# Reading an antibody interface with a putative alkylmercury lyase

The starting design is an antibody Fv set against a putative alkylmercury lyase from Spirochaetota, possibly a single domain of that protein.

Target: MGTMNITFLYFNGCPNSEPTLENLKTALAELNFDADLSIIEVKDPQQAASLGFLGSPSILVEGRDLETGRPPAGSAFSCRIYEIEGRRTGRLPKDYIKARLQSLAQTLG

Starting design: VH: QVQLQQSGAELVKPGASVKLSCKASGYTLTLDYIYWVKQRPGQGLEWIGEIQKSNGDTNFNEKFKSKATLTVDKSSSTAYMQLSSLTSEDSAVYYCTRRNDDGYWGQGTLVTVSA VL: DIQMTQSPASLSVSVGETVTITCRASENISNTLAWYQQKQGKSPQLLVYAAELLEDGVPSRFSGSGSGTQYSLKINSLQSEDFGSYYCQHMGGPPWTFGGGTKLEIK

Backbone model:
Amino acid sequence: MGTMNITFLYFNGCPNSEPTLENLKTALAELNFDADLSIIEVKDPQQAASLGFLGSPSILVEGRDLETGRPPAGSAFSCRIYEIEGRRTGRLPKDYIKARLQSLAQTLG
Amino acid sequence: QVQLQQSGAELVKPGASVKLSCKASGYTLTLDYIYWVKQRPGQGLEWIGEIQKSNGDTNFNEKFKSKATLTVDKSSSTAYMQLSSLTSEDSAVYYCTRRNDDGYWGQGTLVTVSA
Amino acid sequence: DIQMTQSPASLSVSVGETVTITCRASENISNTLAWYQQKQGKSPQLLVYAAELLEDGVPSRFSGSGSGTQYSLKINSLQSEDFGSYYCQHMGGPPWTFGGGTKLEIK
Repeated sequence: MGTMNITFLYFNGCPNSEPTLENLKTALAELNFDADLSIIEVKDPQQAASLGFLGSPSILVEGRDLETGRPPAGSAFSCRIYEIEGRRTGRLPKDYIKARLQSLAQTLG
Repeated sequence: QVQLQQSGAELVKPGASVKLSCKASGYTLTLDYIYWVKQRPGQGLEWIGEIQKSNGDTNFNEKFKSKATLTVDKSSSTAYMQLSSLTSEDSAVYYCTRRNDDGYWGQGTLVTVSA
Repeated sequence: DIQMTQSPASLSVSVGETVTITCRASENISNTLAWYQQKQGKSPQLLVYAAELLEDGVPSRFSGSGSGTQYSLKINSLQSEDFGSYYCQHMGGPPWTFGGGTKLEIK
């Protein structure tokens, strides 16, 4: 598999963006993935619509949302709440990101 | 740990200008905005505006657009707010804050405008 | 600009009581609401973000709820350290306006 294109999307004022970004970077390092990481601030609802931004933060892997595994459907200029192991959270844990990256890498391979 | 250290209290005359500082220390974050907030005595909080430290980009509450000027000195990691044409309505505590993962606020700077 | 209407402006309550504070946004802010606590003479402190998520270290007696334009902060079994002022703030896009505040006083 060649270099994996990863996009990190967030809006200003989201308190979980930096922790999630650090978890993503750590996950990529632990997996030894060759990745091209783009970090994009979403500044308004119009930009959110054009980017398929599902809320802050979001991670796209080769254009597919990390959580859903599919290209984004719809958009929101809002905080994103994830449901992970029955718990609601705004921050993606490192091990969740690792598992999702591995799963998507297999599907895209 | 993140710290935002603000400059000391100011006593100024109407019509003058004042420049407040907010020095950030103890972090190396890639997402970095400094917000400024006004609080008059016994009153609520008003968001003034923000500056992105990495590139100097700003956004303002329209109410404060002609009152406040925001700048940053990247080498010292210090954000500045200049308030111009001061009136008694500008007497307040001014906070800087870093609205991100830790919600940390500076200690506030009291500005008193008195003839 | 999005306006935030916060109520009540003040409350006088006893330790152990349950308190609810509300904020209404002038337009849909899609859960981009934060709640702050400010104790006398201190800077504000973040309690809740994304309408319902507690900041680390905030006691579980605090809870946030709401969606669209209507939001609430609830304090169960009020403690003596909970007295002070409370503010909502939206994050739906600049300007990031605050509600007018609620002063919570001991009865």

H: and L: mark the binder's heavy and light chains, each numbered sequentially; unprefixed residues are the target's. Every structure and binding verdict here comes from prediction, not measurement.

The heavy chain hydrogen-bonds to N12 and E41 and rests against E18. The light chain covers F11, P15, N16, S78, C79 and I81, and forms a salt bridge with R88. Each design is built from and compared with the best so far, the incumbent, and its mutations are kept only if it does better.

## The CDR1 loops and nearby light-chain sites

L:T32 lies against S78. What does L:T32Y do to predicted binding?

Result: Decline. The model finds no reliable pose. The ring is probably too bulky to fit beside the S78 loop.

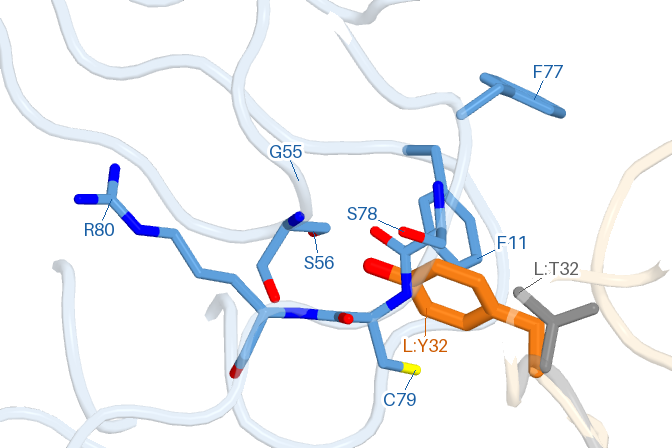
L:T32Y overlaid on the earlier pose near F11, S78 and C79, with the old side chain gray, the new one orange and target residues blue. Here and below, any dashes link polar atoms that lie close in one sampled model; only those that persist from model to model count as bonds in the text.

H:L29 rests on E18, while L:N31 grazes S78, C79 and I81. Is predicted binding better after H:L29A with L:N31Y?

Result: No, about the same. The alanine still meets E18 and the tyrosine reaches R88. The pose shifts: H:T30 engages E18, L21 and K25, but H:Y33 leaves E41. Gains and losses may cancel.

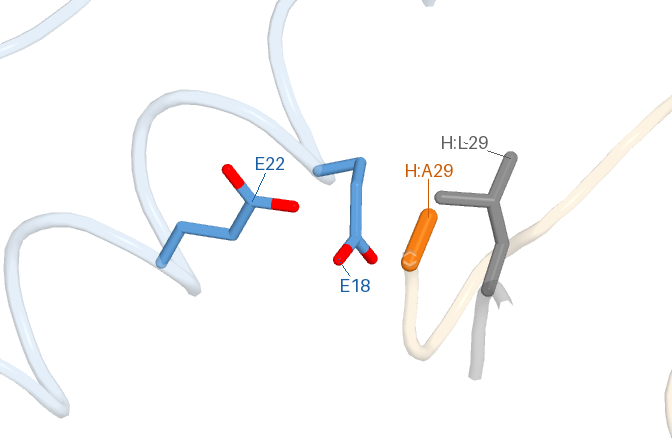
H:L29A beside E18 and E22.

L:L53 brushes I81, R88 and G90, and L:W96 brushes N12. True or false: L:L53T with L:W96F changes predicted binding very little.

Result: False; it deteriorates sharply, with no dependable pose. Such light contacts do not explain the loss, and either mutation could be responsible.

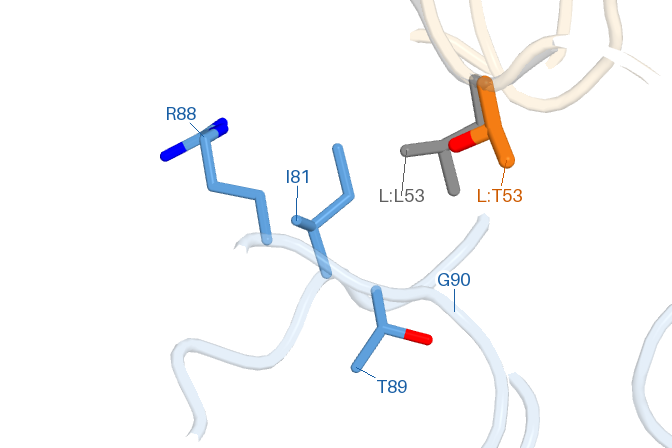
L:L53T overlaid on the earlier pose near I81, R88 and G90.

## The CDR2 loops, facing E41 and R88

H:Q52 only just reaches E41. Which word describes the predicted effect of H:Q52K?

Result: Improvement. Lysine forms a salt bridge with E41, and this charge pairing is the likely benefit. H:L31 also gains L21 and L:L53 gains T89, though H:R99 leaves G13. This design becomes the incumbent.

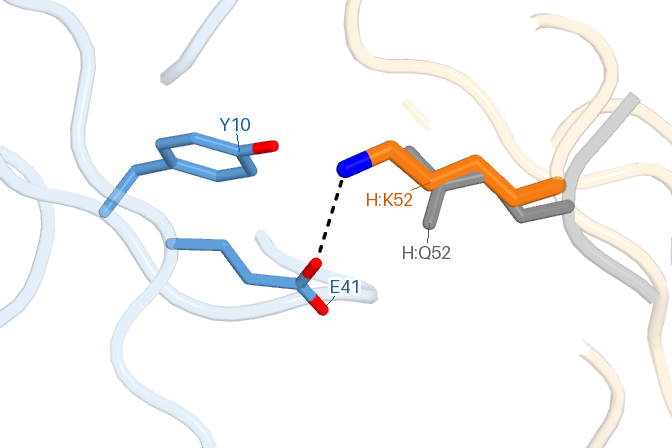
H:Q52K with Y10 and E41.

L:A50 sits against C79. Is binding expected to be better after L:A50M?

Result: No, far worse. No convincing pose emerges. Alanine is already in contact, so a longer side chain probably has nowhere to go.

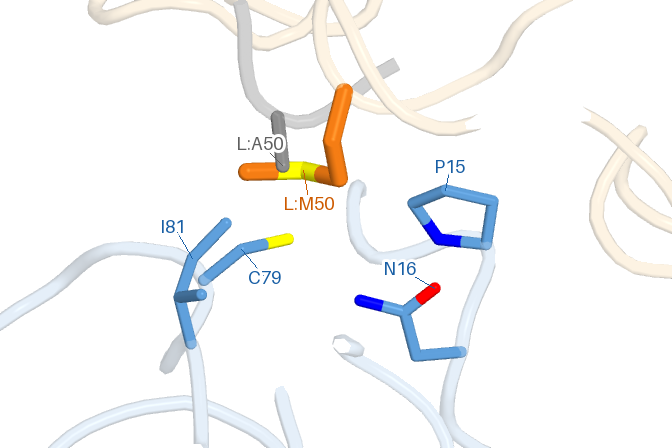
L:A50M among P15, N16, C79 and I81.

H:Y33 contacts N12 and hydrogen-bonds to E41; L:L53 lies on R88 and T89. True or false: H:Y33M with L:L53F makes little difference to predicted binding.

Result: False; it falls steeply, and the binder cannot be placed with confidence. Methionine lacks the hydroxyl for E41 and phenylalanine may crowd its site, but their effects cannot be separated.

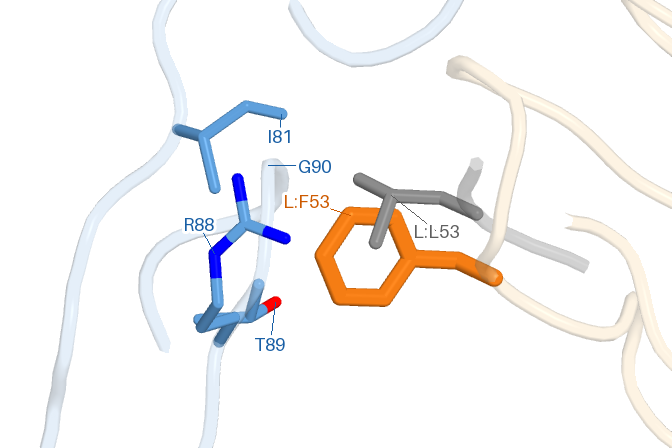
L:L53F near I81, R88 and T89.

L:E52 touches I81 and forms the salt bridge with R88. How does predicted binding respond to L:E52P?

Result: Decline. Proline keeps the I81 contact but cannot pair with R88, the likely cost. L:N31 also loses a hydrogen bond to the C79 backbone, and L:L53 loses T89.

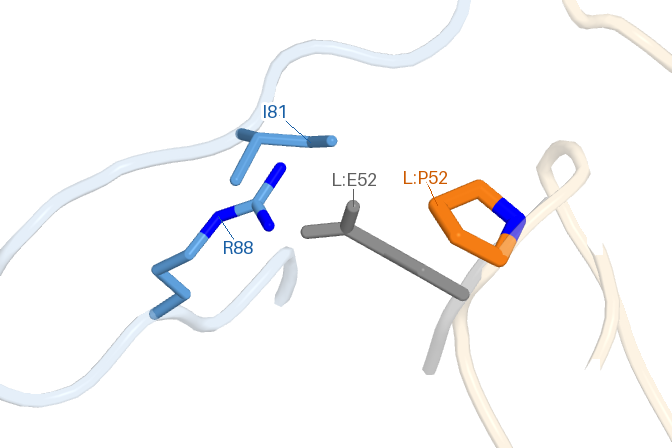
L:E52P beside I81 and R88.

L:E55 skims R91. Does L:E55D improve predicted binding?

Result: No, it is essentially unchanged. Aspartate keeps the charge and the same faint contact. New heavy-chain contacts with F8, Y10 and E18 bring no clear benefit.

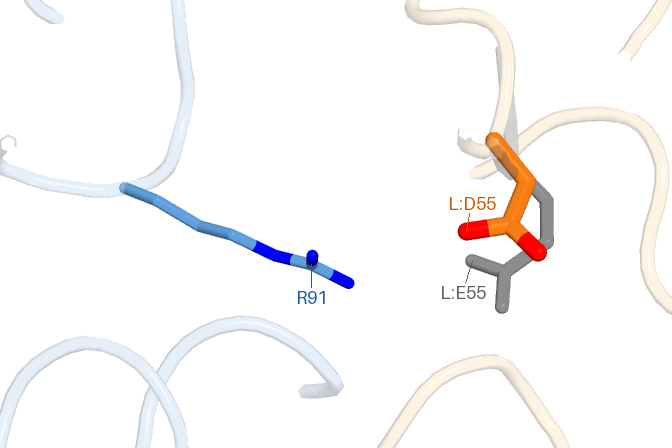
L:E55D near R91.

L:E52 still touches I81 and pairs with R88 in the incumbent. True or false: L:E52R leaves predicted binding much as it is.

Result: False; it deteriorates greatly, leaving no trustworthy pose. Arginine removes the salt bridge, as proline does, and probably adds repulsion from R88.

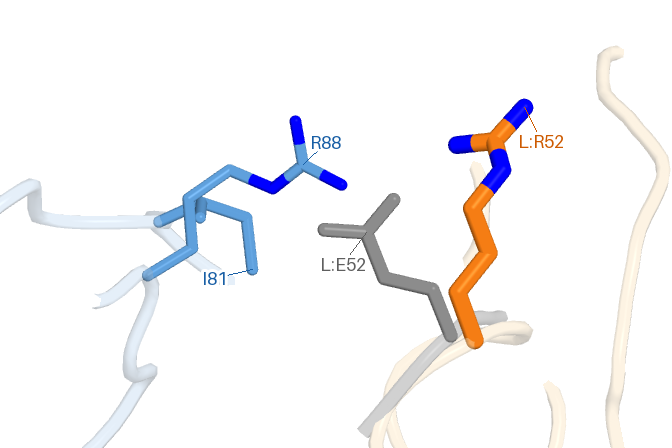
L:E52R with I81 and R88.

## The light chain around F77

L:G92 makes glancing contact with F77. What verdict sums up L:G92Y for predicted binding?

Result: Improvement, and a large one. Tyrosine lies against P45 and F77, probably burying nonpolar surface that glycine leaves open. H:T30 also engages E18, L21 and K25. The new incumbent carries H:Q52K and L:G92Y.

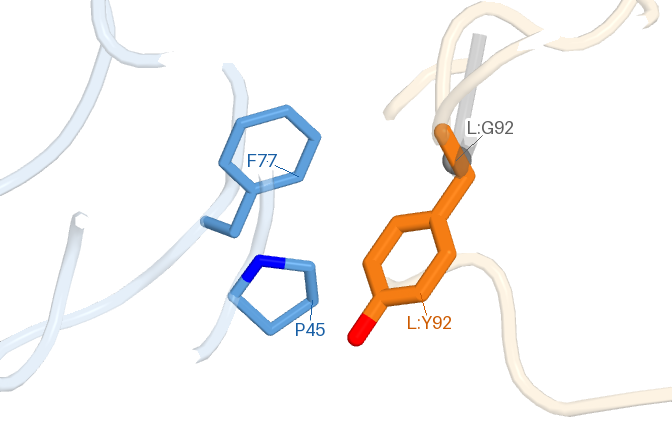
L:G92Y with P45 and F77.

L:T32 now contacts F11, S78 and C79. Is predicted binding better after L:T32R, or not?

Result: It is much worse. Arginine reaches F77 but gives up C79. L:N31 loses its packing on C79 too, and hydrogen bonds from H:N100 to N12 and L:Y49 to N16 disappear. As with tyrosine here, excess size is the likely problem.

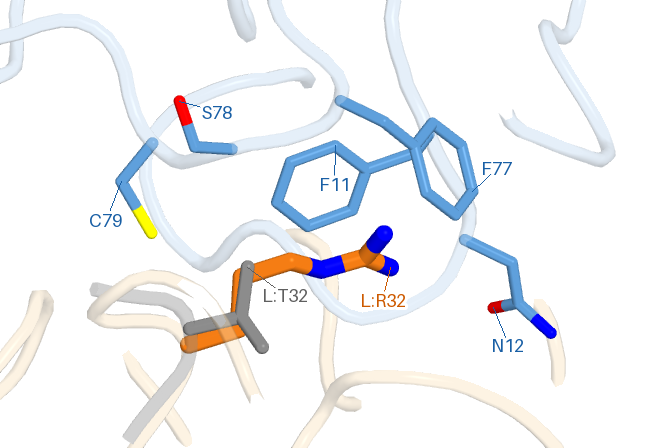
L:T32R among F11, F77, S78 and C79.

## The N12 to E18 stretch and its surroundings

H:L29 rests on E18. True or false: H:L29Y scarcely alters predicted binding.

Result: False; it worsens. Tyrosine still meets E18, but H:D101 no longer does, and H:N100 loses hydrogen bonds to N12 and G13. The ring may disturb the seating of heavy CDR3.

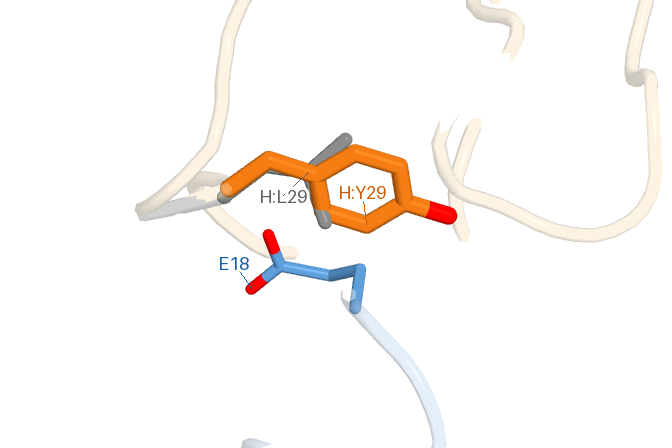
H:L29Y beside E18.

H:R99 contacts G13, while the framework residue L:Y49 lies on P15 and hydrogen-bonds to N16. What is the predicted effect of H:R99P with L:Y49W?

Result: Improvement. Proline only brushes N12 through P15, while tryptophan gives up N16 and spreads over F11, C14, P15 and C79. The broad ring may suit this nonpolar patch, and proline may stiffen its loop, but neither is tested alone. Both join the incumbent.

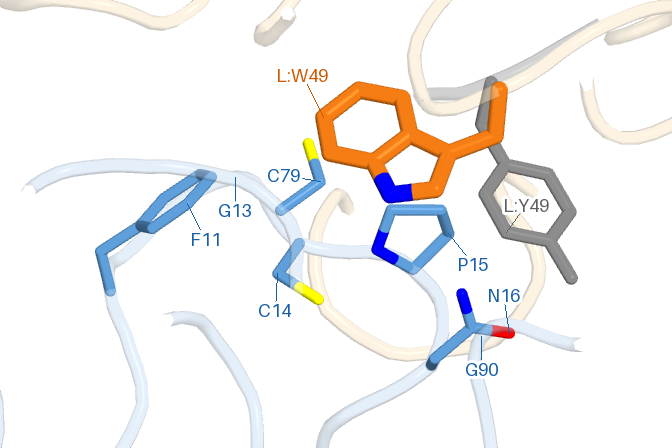
L:Y49W among F11, C14, P15 and C79.

H:N100 hydrogen-bonds to N12 and the backbones of G13, C14 and E18. Does predicted binding improve with H:N100R?

Result: No, it is far worse. Arginine makes none of these bonds and merely grazes P15, while H:T30 loses E18, L21 and K25. A short amide apparently fits this turn where a long, charged side chain cannot.

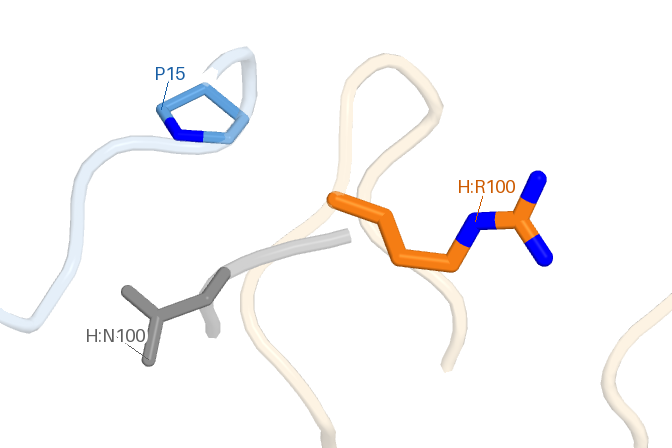
H:N100R near P15, with the old binder overlaid on the new pose.

H:L29 still lies against E18. True or false: H:L29I changes predicted binding very little.

Result: True. Isoleucine touches E18 more lightly at no clear cost. Together with the earlier alanine design, this suggests that close packing here contributes little.

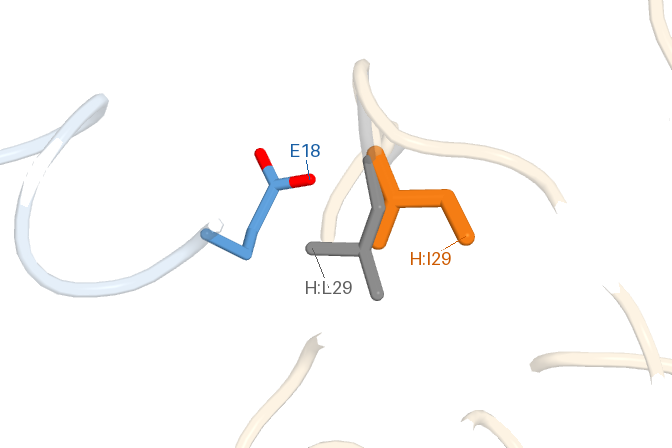
H:L29I beside E18.

H:Y33 contacts N12 and hydrogen-bonds to E41; L:A50 sits on C79 and I81. Which word describes predicted binding after H:Y33Q with L:A50W?

Result: Decline, a steep one. Glutamine hardly reaches Y10, N12 or E41, and tryptophan trades I81 for S78. L:N31 loses C79 and L:T32 loses F11, although H:K52 regains a salt bridge with E41. Crowding would fit the L:A50M result, but losing the tyrosine may also contribute.

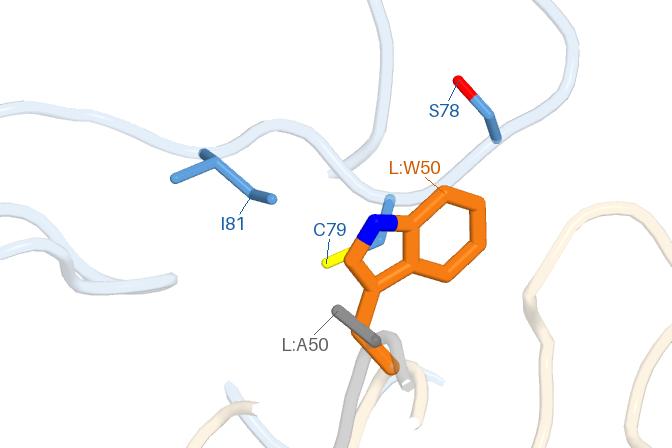
L:A50W near S78, C79 and I81.

## What this target wants from a binder

The best design carries H:Q52K, H:R99P, L:Y49W and L:G92Y. It has a confidently modelled interface and is predicted to bind far better than the start.

Final design: VH: QVQLQQSGAELVKPGASVKLSCKASGYTLTLDYIYWVKQRPGQGLEWIGEIKKSNGDTNFNEKFKSKATLTVDKSSSTAYMQLSSLTSEDSAVYYCTRPNDDGYWGQGTLVTVSA VL: DIQMTQSPASLSVSVGETVTITCRASENISNTLAWYQQKQGKSPQLLVWAAELLEDGVPSRFSGSGSGTQYSLKINSLQSEDFGSYYCQHMYGPPWTFGGGTKLEIK

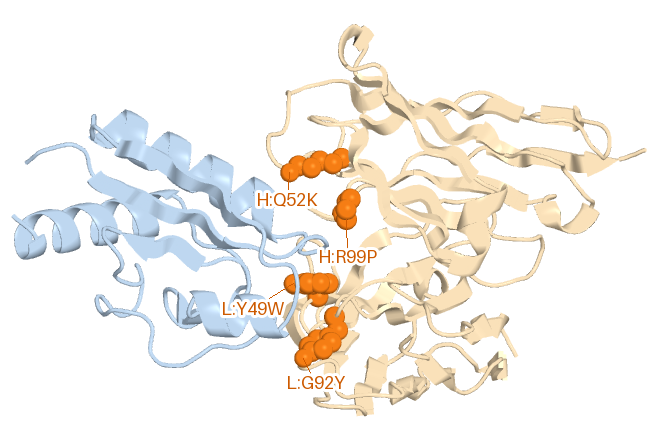
The final complex, with the target pale blue, the binder pale orange and side chains that differ from the start as orange spheres.

The predictions favor a polar centre flanked by aromatic packing. H:N100 supplies a short amide to the N12–C14 turn, while H:Y35 and H:E50 also hydrogen-bond to N12. H:Y33 bonds to E41, and H:T30 and H:L31 hold the helix around E18 and L21. L:Y92 covers P45 and F77, and L:W49, gained together with H:P99, covers F11, C14, P15 and C79.

They also favor opposite charges: an acid at L:52 facing R88, and lysine at H:52 near E41, although that salt bridge is not seen in the final model. H:D102 pairs with R91.

Side chains at L:32 and L:50 are best kept small, next to C79. The predictions disfavor arginine at L:52 or H:100 and tyrosine at H:29, while conservative changes at H:29 and L:55 are tolerated. H:Y33, L:L53 and L:W96 are prudent to keep, though they are changed only in paired mutations, so their individual importance remains uncertain.